Stepwise mutation of an antibody Fv against a DUF503 protein

An arginine projecting from a helix marked one side of the site on the target, a DUF503 domain-containing protein from Dactylosporangium. Further along lay a tyrosine, a lysine and a phenylalanine, followed by a loop glutamate. All structures and binding effects described here were computed, and none was tested by experiment.

Target sequence: MYTGTAVFDLLLPDDSRSLKAKRSYVRPLIAYLRKFEVSVAEVGALDLTGRTEVGIAVVAAEAAHVREVLDTCERAVAGRPEFELLSVRRRLHGGDDE

Starting Fv: VH: DVQLKQSGSSLVQPSQSLSVTCTVSGFSHNNYVDHWVRQSPGKGLEWLGVIKSRGGTDYNAAFISRLSITKDNSKSQVFFKMNSLQARDTAIYYCAREDLENYELKQMIYWGQGTSVTVSS VL: DIQVTQTPSSLSASLGGKVTITCKTSQDIDNFLAWYQHKPGKGPRLLIHYASKLQPGIPSRFSGSGSGRDYSFSISNLEPEDIATYYCLQFDNGLTFGGGTKLEIK

Predicted starting complex, target first:
């Protein structure tokens, strides 16, 4: 069993000046990423209006499948013009866990 | 060119099951979800459920007890099964595909031709 | 469950005219709404996504607007091919179609 995670560190548009305005940008991204069959949530910068960290997790039998899903999600995030992708932190866990 | 081809029209007896196959051609990637929608006289369009490319499903709560959506990726086929049909289930049943590669919150873009189902009383 | 109330259920209008159809939802859906055209013998056709974004290839005489719980769809410069039934679809939580609006041109 293999588990993959990624955290996307994103800069929001200049008009994101309230937590309500921020949610109007973050909710559509989370809804879109969920369509790739990942667990997804905002995981950091929760109190910042101009920035967010969105985390995903996926489990699969093959490490290659986990990498494919993470790559697809990263391309999807990077392709959205309203965000600037500042960094991506990815991890792969699996094989014989102790 | 993307095409969704459905099985033909059916007469179904009350209490029997409906099975419809949707075969997809002309689609070149794995980032999609497939929906089922019906159009009944007087009620219009009604969403029934979805299956994602990796097999995850979500169903309309009103149908969850009698609905099953499955797929065979090697044949590019999606299978719709609904049990315990009654006269109110007479409708045209559609498969539809949502394409995820366009990076937008679009819904169903590609539609099958429809399968006309009559439940005789 | 998110309830969707679409009005009116039918419309009659003249060629070259303008019509407006509305959808109200039981809760705020944050623009998670689409508009479809449905003609007999064909599958539905996506016109507007995310409340106001025109699908590629759809004429600009179709438009959508609104936010929160209140959404509108308009067709200007009505043409004979616009005879159809129109539906909104909310996709915030589950998927729910409105009851539809049958458009006739007199």
């Amino acid at each position: 069993m293999y588990t993959g995670t990624a955290v996307f560190d994103l800069l929001l548009p200049d008009d994101s000046r309230s937590l309500k305005a921020k949610r109007s940008y973050v909710r559509p991204l989370i809804a879109y990423l969920r369509k790739f069959e990942v667990s997804v949530a905002e995981v950091g910068a929760l109190d910042l209006t101009g920035r967010t960290e969105v985390g995903i997790a996926v489990v699969a039998a093959e490490a290659a499948h986990v990498r494919e899903v993470l790559d697809t999600c990263e391309r999807a995030v990077a392709g959205r013009p309203e965000f600037e992708l500042l960094s991506v932190r990815r991890r792969l866990h699996g094989g014989d866990d102790e | 060119d993307v095409q969704l081809k459905q099985s033909g029209s059916s007469l179904v007896q009350p209490s029997q099951s409906l099975s419809v196959t949707c075969t997809v051609s002309g689609f070149s990637h794995n980032n999609y979800v497939d929906h089922w929608v019906r159009q009944s006289p007087g009620k219009g369009l009604e969403w029934l459920g979805v299956i994602k490319s990796r097999g995850g499903t979500d169903y309309n709560a009103a149908f969850i007890s009698r609905l099953s959506i499955t797929k065979d990726n090697s044949k590019s086929q999606v299978f719709f099964k609904m049990n315990s049909l009654q006269a109110r289930d007479t409708a045209i049943y559609y498969c539809a595909r949502e394409d995820l590669e366009n990076y937008e919150l679009k819904q169903m873009i590609y539609w099958g031709q429809g399968t006309s189902v009559t439940v005789s009383s | 469950d998110i309830q969707v109330t679409q009005t009116p259920s039918s419309l009659s209008a003249s060629l070259g005219g303008k019509v407006t159809i509305t959808c109200k939802t039981s809760q705020d859906i944050d623009n998670f709404l689409a508009w479809y055209q449905h003609k007999p013998g064909k599958g539905p056709r996506l016109l507007i996504h995310y409340a106001s974004k025109l699908q590629p290839g759809i004429p600009s005489r179709f438009s959508g607007s609104g936010s929160g719980r209140d959404y509108s769809f308009s067709i200007s410069n009505l043409e004979p091919e616009d005879i159809a039934t129109y539906y909104c679809l909310q996709f915030d939580n589950g998927l729910t179609f409105g009851g539809g609006t049958k458009l006739e041109i007199k």

The prefixes H: and L: denote the heavy and light chains, each numbered sequentially, and target residues carry no prefix. Each step was applied to the parent, the best design up to that point.

Step 1 changed H: leucine 100 to phenylalanine in CDR-H3 and left predicted binding about the same. Both residues made a backbone hydrogen bond to Tyr32 and lay against Lys35 and Phe36. The ring added packing with Tyr32, perhaps offset by the loss of packing between H:Glu98 and Lys35. Leucine was retained.

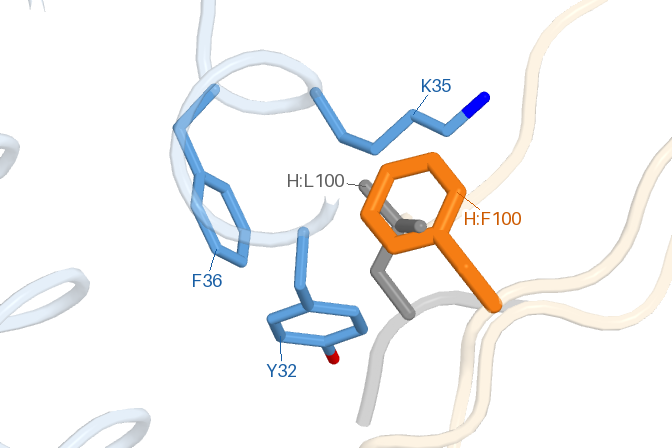
H: leucine 100 (gray) to phenylalanine (orange), with target Tyr32, Lys35 and Phe36 (blue). Each close-up shows one of several predicted models, with close polar atoms joined by dashes; the text follows the consensus of the predictions, so the two can differ.

Step 2, L: phenylalanine 32 to isoleucine in CDR-L1, was predicted to weaken binding. The ring had covered Arg27 and Ala31, whereas isoleucine reached only Arg27. A new salt bridge from L:Asp28 to Arg23 apparently did not make up for the reduced coverage of the helix.

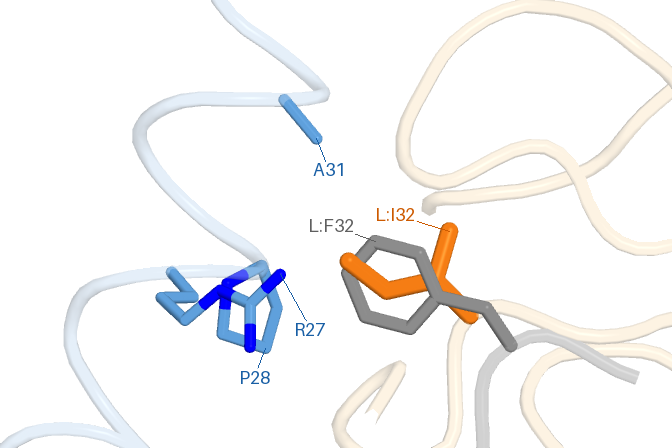
L: phenylalanine 32 to isoleucine, with Arg27, Pro28 and Ala31.

Step 3 combined H: arginine 54 to tyrosine in CDR-H2 with H: leucine 105 to phenylalanine in CDR-H3, and predicted binding weakened sharply. In the parent, the arginine contacted Glu37 and Val69, while the leucine sat among Pro28, Ala31 and Tyr32. The variant could not be placed reliably on the target, and neither mutation could be singled out.

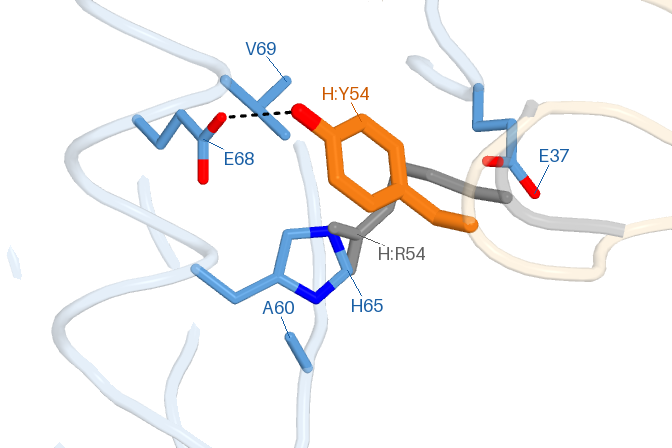
H: arginine 54 to tyrosine, with Glu37, His65 and Val69.

In step 4, L: aspartate 92 to asparagine in CDR-L3 weakened predicted binding. A salt bridge with Arg27 became a hydrogen bond. Since the two side chains are nearly the same size, the negative charge was probably what mattered.

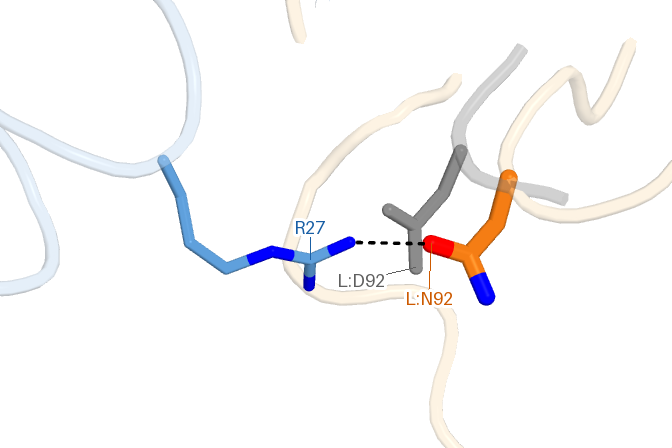
L: aspartate 92 to asparagine, with Arg27.

Step 5 made two CDR-H3 mutations, H: glutamate 98 to glutamine and H: glutamine 107 to glutamate, together predicted to weaken binding greatly. H:Glu98 had formed a salt bridge with Lys35, which H:Gln107 only grazed. The relocated charge may have been poorly placed to reach the lysine, although no dependable model of the complex emerged to show this.

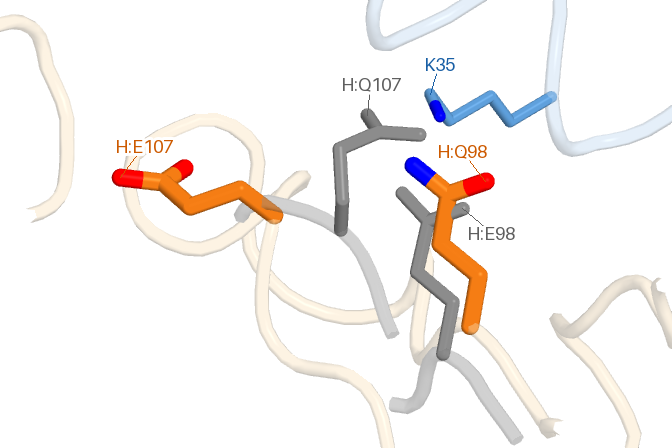
H: glutamate 98 to glutamine and H: glutamine 107 to glutamate, overlaid on the parent's pose, with Lys35.

Step 6 paired H: lysine 52 to proline with H: arginine 54 to tyrosine, both in CDR-H2, and binding was predicted to weaken. Proline kept little of the lysine's contact with Glu37. Tyrosine lay against Phe36 and His65, without the arginine's packing and backbone hydrogen bond to Glu37. Removing both positive charges plausibly loosened the hold on this acidic residue.

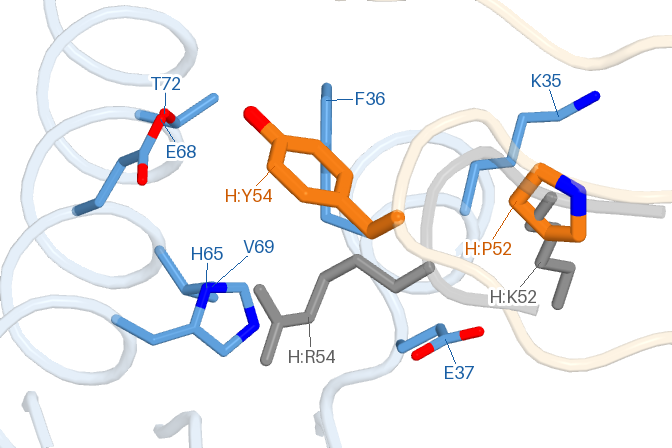
H: lysine 52 to proline and H: arginine 54 to tyrosine, with Lys35, Phe36, Glu37 and His65.

Step 7 introduced H: leucine 100 to arginine and, in CDR-L2, L: tyrosine 50 to threonine, with a large predicted weakening. The leucine had rested on Lys35 and Phe36, and the tyrosine on Pro28. Repulsion from Lys35 and lost cover over Pro28 were both possible causes, but the variant's position on the target was uncertain.

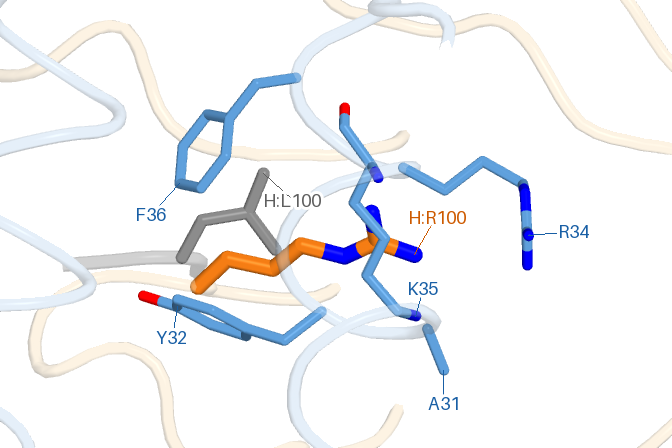
H: leucine 100 to arginine, overlaid on the parent's pose, with Tyr32, Lys35 and Phe36.

Step 8, H: arginine 54 to aspartate, was predicted to weaken binding. Aspartate still touched Glu37 but brought a like charge close to it. Contact with Val69 disappeared, as did the backbone hydrogen bond from H:Gly56 to Glu37, consistent with repulsion unsettling the loop.

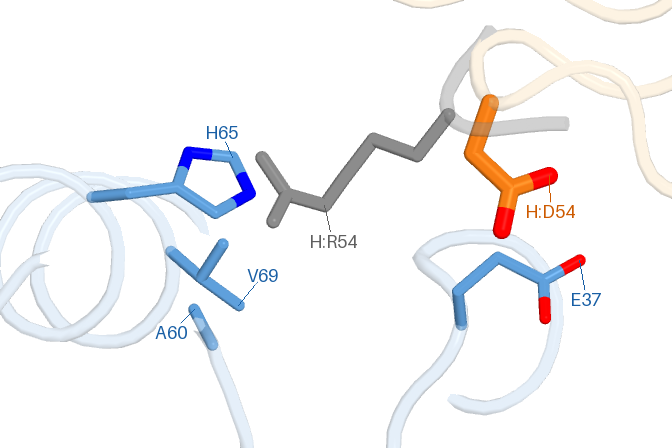
H: arginine 54 to aspartate, with Glu37, His65 and Val69.

Step 9 combined H: tyrosine 32 to histidine in CDR-H1 with H: aspartate 58 to glutamate in CDR-H2, and was predicted to strengthen binding. Neither position touched the target consistently before or after, so their contacts did not explain the gain or show which mutation supplied it. Both were carried into the new parent.

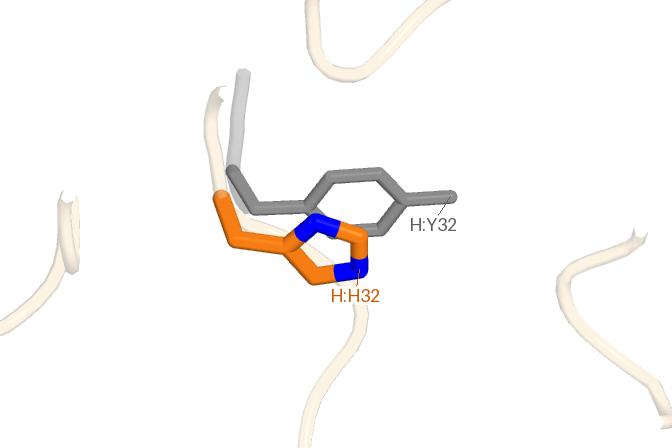
H: tyrosine 32 to histidine, with no target residue near enough to draw.

In step 10, H: isoleucine 109 to valine in CDR-H3 strengthened predicted binding. Neither side chain made lasting contact with the target, but the interface shifted elsewhere. H:Val33 met Lys35, H:Lys52 hydrogen bonded to the Arg34 backbone, and H:Leu100 traded packing on Phe36 for Tyr32, while H:Tyr103 lost a backbone hydrogen bond to Tyr32. The smaller residue may have let the loops settle differently. This variant became the parent.

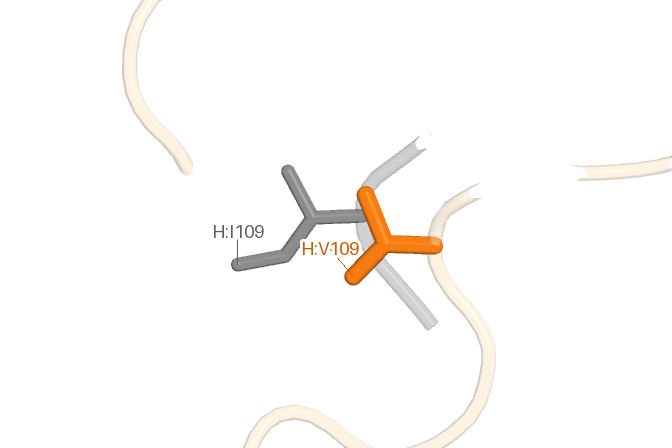
H: isoleucine 109 to valine, with no target residue near enough to draw.

Step 11 changed L: phenylalanine 32 to serine, and predicted binding became much weaker. Serine held neither Arg27 nor Ala31. Although H:Tyr103 gained contact with Arg75, the parent's links from H:Lys52 to Arg34 and from L:Asp30 to Arg23 were lost. Together with step 2, this suggested that the helix face needed a broad hydrophobic partner.

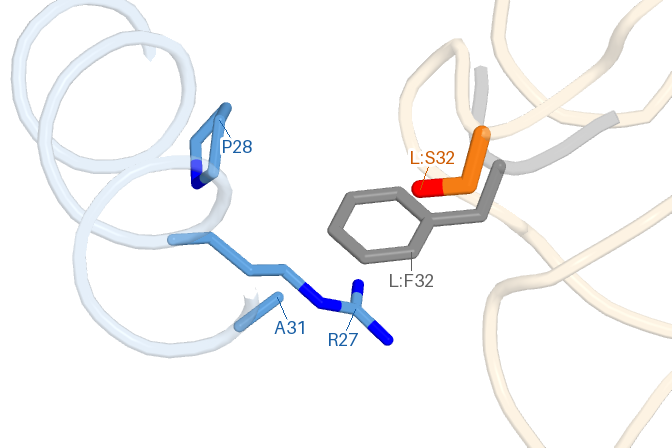
L: phenylalanine 32 to serine, with Arg27, Pro28 and Ala31.

Step 12, L: isoleucine 29 to tyrosine in CDR-L1, made no appreciable difference to predicted binding. Either residue merely brushed Arg27, and an added salt bridge between L:Asp28 and Lys20 brought no evident benefit. The parent was kept.

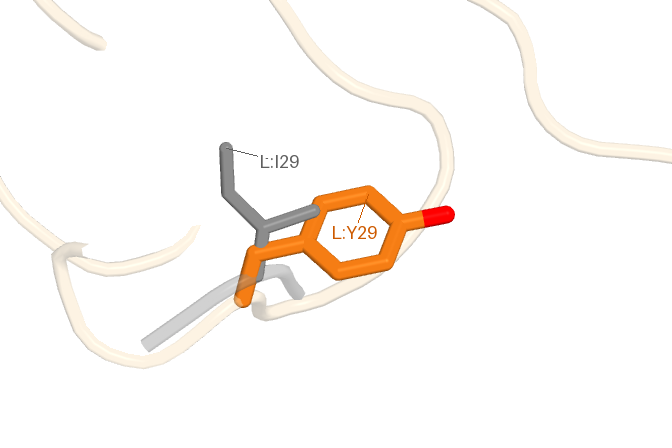
L: isoleucine 29 to tyrosine, with no target residue near enough to draw.

Step 13 joined H: glycine 56 to asparagine in CDR-H2 with L: phenylalanine 32 to glutamate, a pair predicted to weaken binding severely. The glycine had made a backbone hydrogen bond to Glu37, and the ring had spanned Arg27 and Ala31. No reliable arrangement was found for the variant. Losing the ring was a plausible cause, but the glycine mutation could also have contributed.

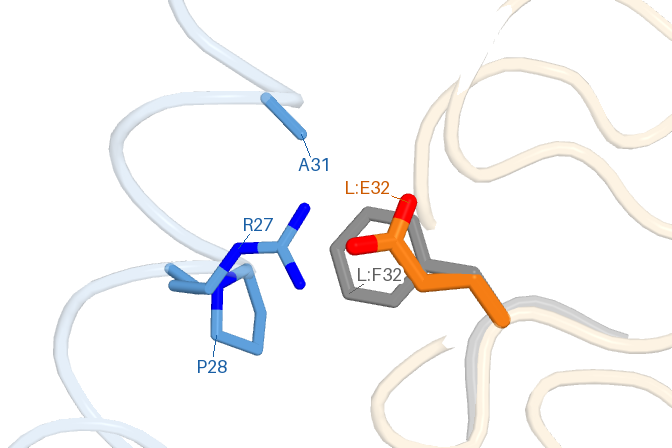
L: phenylalanine 32 to glutamate, overlaid on the parent's pose, with Arg27, Pro28 and Ala31.

In step 14, H: lysine 52 to alanine and, in CDR-L1, L: aspartate 30 to glutamine greatly weakened predicted binding. Alanine still touched Glu37 but lost the hydrogen bond to Arg34. Glutamine replaced salt bridges to Arg23 and Arg27 with a hydrogen bond to Arg27. Among other shifts, H:Ser53 lost its backbone hydrogen bond to Glu37. Either missing charge could have mattered.

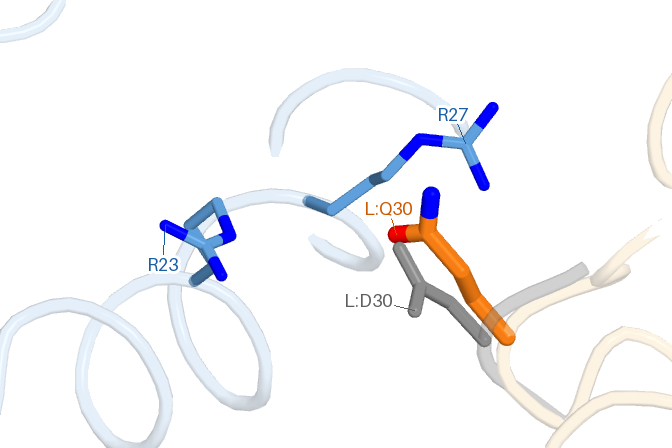
L: aspartate 30 to glutamine, with Arg23 and Arg27.

Step 15, H: tyrosine 103 to valine in CDR-H3, was predicted to weaken binding substantially. Tyrosine had lain across Tyr32, Ala76 and Gly79 and made a backbone hydrogen bond to Arg80, whereas valine reached only Gly79. H:Leu100 regained Phe36, but H:Val33, H:Lys52 and H:Ser53 lost contacts. Valine seemed too short to bridge the two target helices.

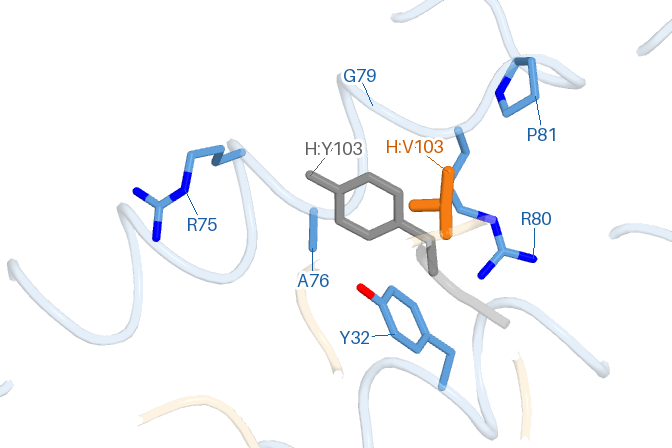
H: tyrosine 103 to valine, with Tyr32, Ala76, Gly79 and Arg80.

The best design came from step 10 and carried H: tyrosine 32 to histidine, H: aspartate 58 to glutamate and H: isoleucine 109 to valine. It was predicted to bind far more strongly than the starting Fv, with moderate confidence in the modeled interface.

Final Fv: VH: DVQLKQSGSSLVQPSQSLSVTCTVSGFSHNNHVDHWVRQSPGKGLEWLGVIKSRGGTEYNAAFISRLSITKDNSKSQVFFKMNSLQARDTAIYYCAREDLENYELKQMVYWGQGTSVTVSS VL: DIQVTQTPSSLSASLGGKVTITCKTSQDIDNFLAWYQHKPGKGPRLLIHYASKLQPGIPSRFSGSGSGRDYSFSISNLEPEDIATYYCLQFDNGLTFGGGTKLEIK

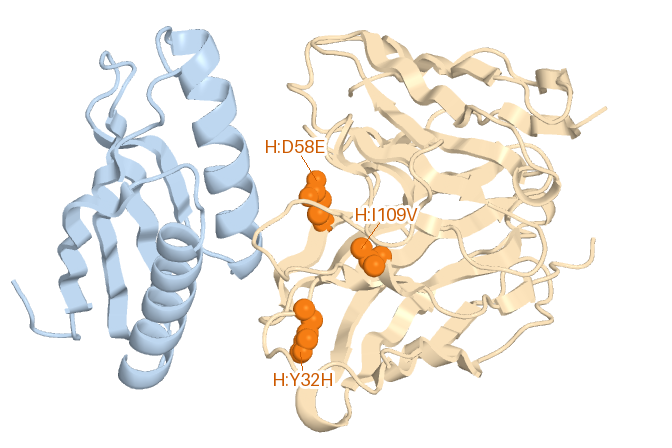
The final complex, with the target pale blue, the Fv pale orange and the mutated side chains as orange spheres.

Overall, the predictions favored complementary charges around hydrophobic contacts. Arg27 was best served by an acid at L:92 and an aromatic ring at L:32. A large aromatic suited H:103, leucine or phenylalanine suited H:100, and arginine was preferred to aspartate at H:54 beside Glu37. Support for acids at L:30 and H:98, lysine at H:52, glycine at H:56, leucine at H:105 and tyrosine at L:50 was less direct, resting on contacts and paired mutations. The models disfavored shrinking the contacting rings, neutralizing salt bridges and placing an acid next to Glu37. They favored preserving these contacts while varying loop residues that did not themselves hold the target.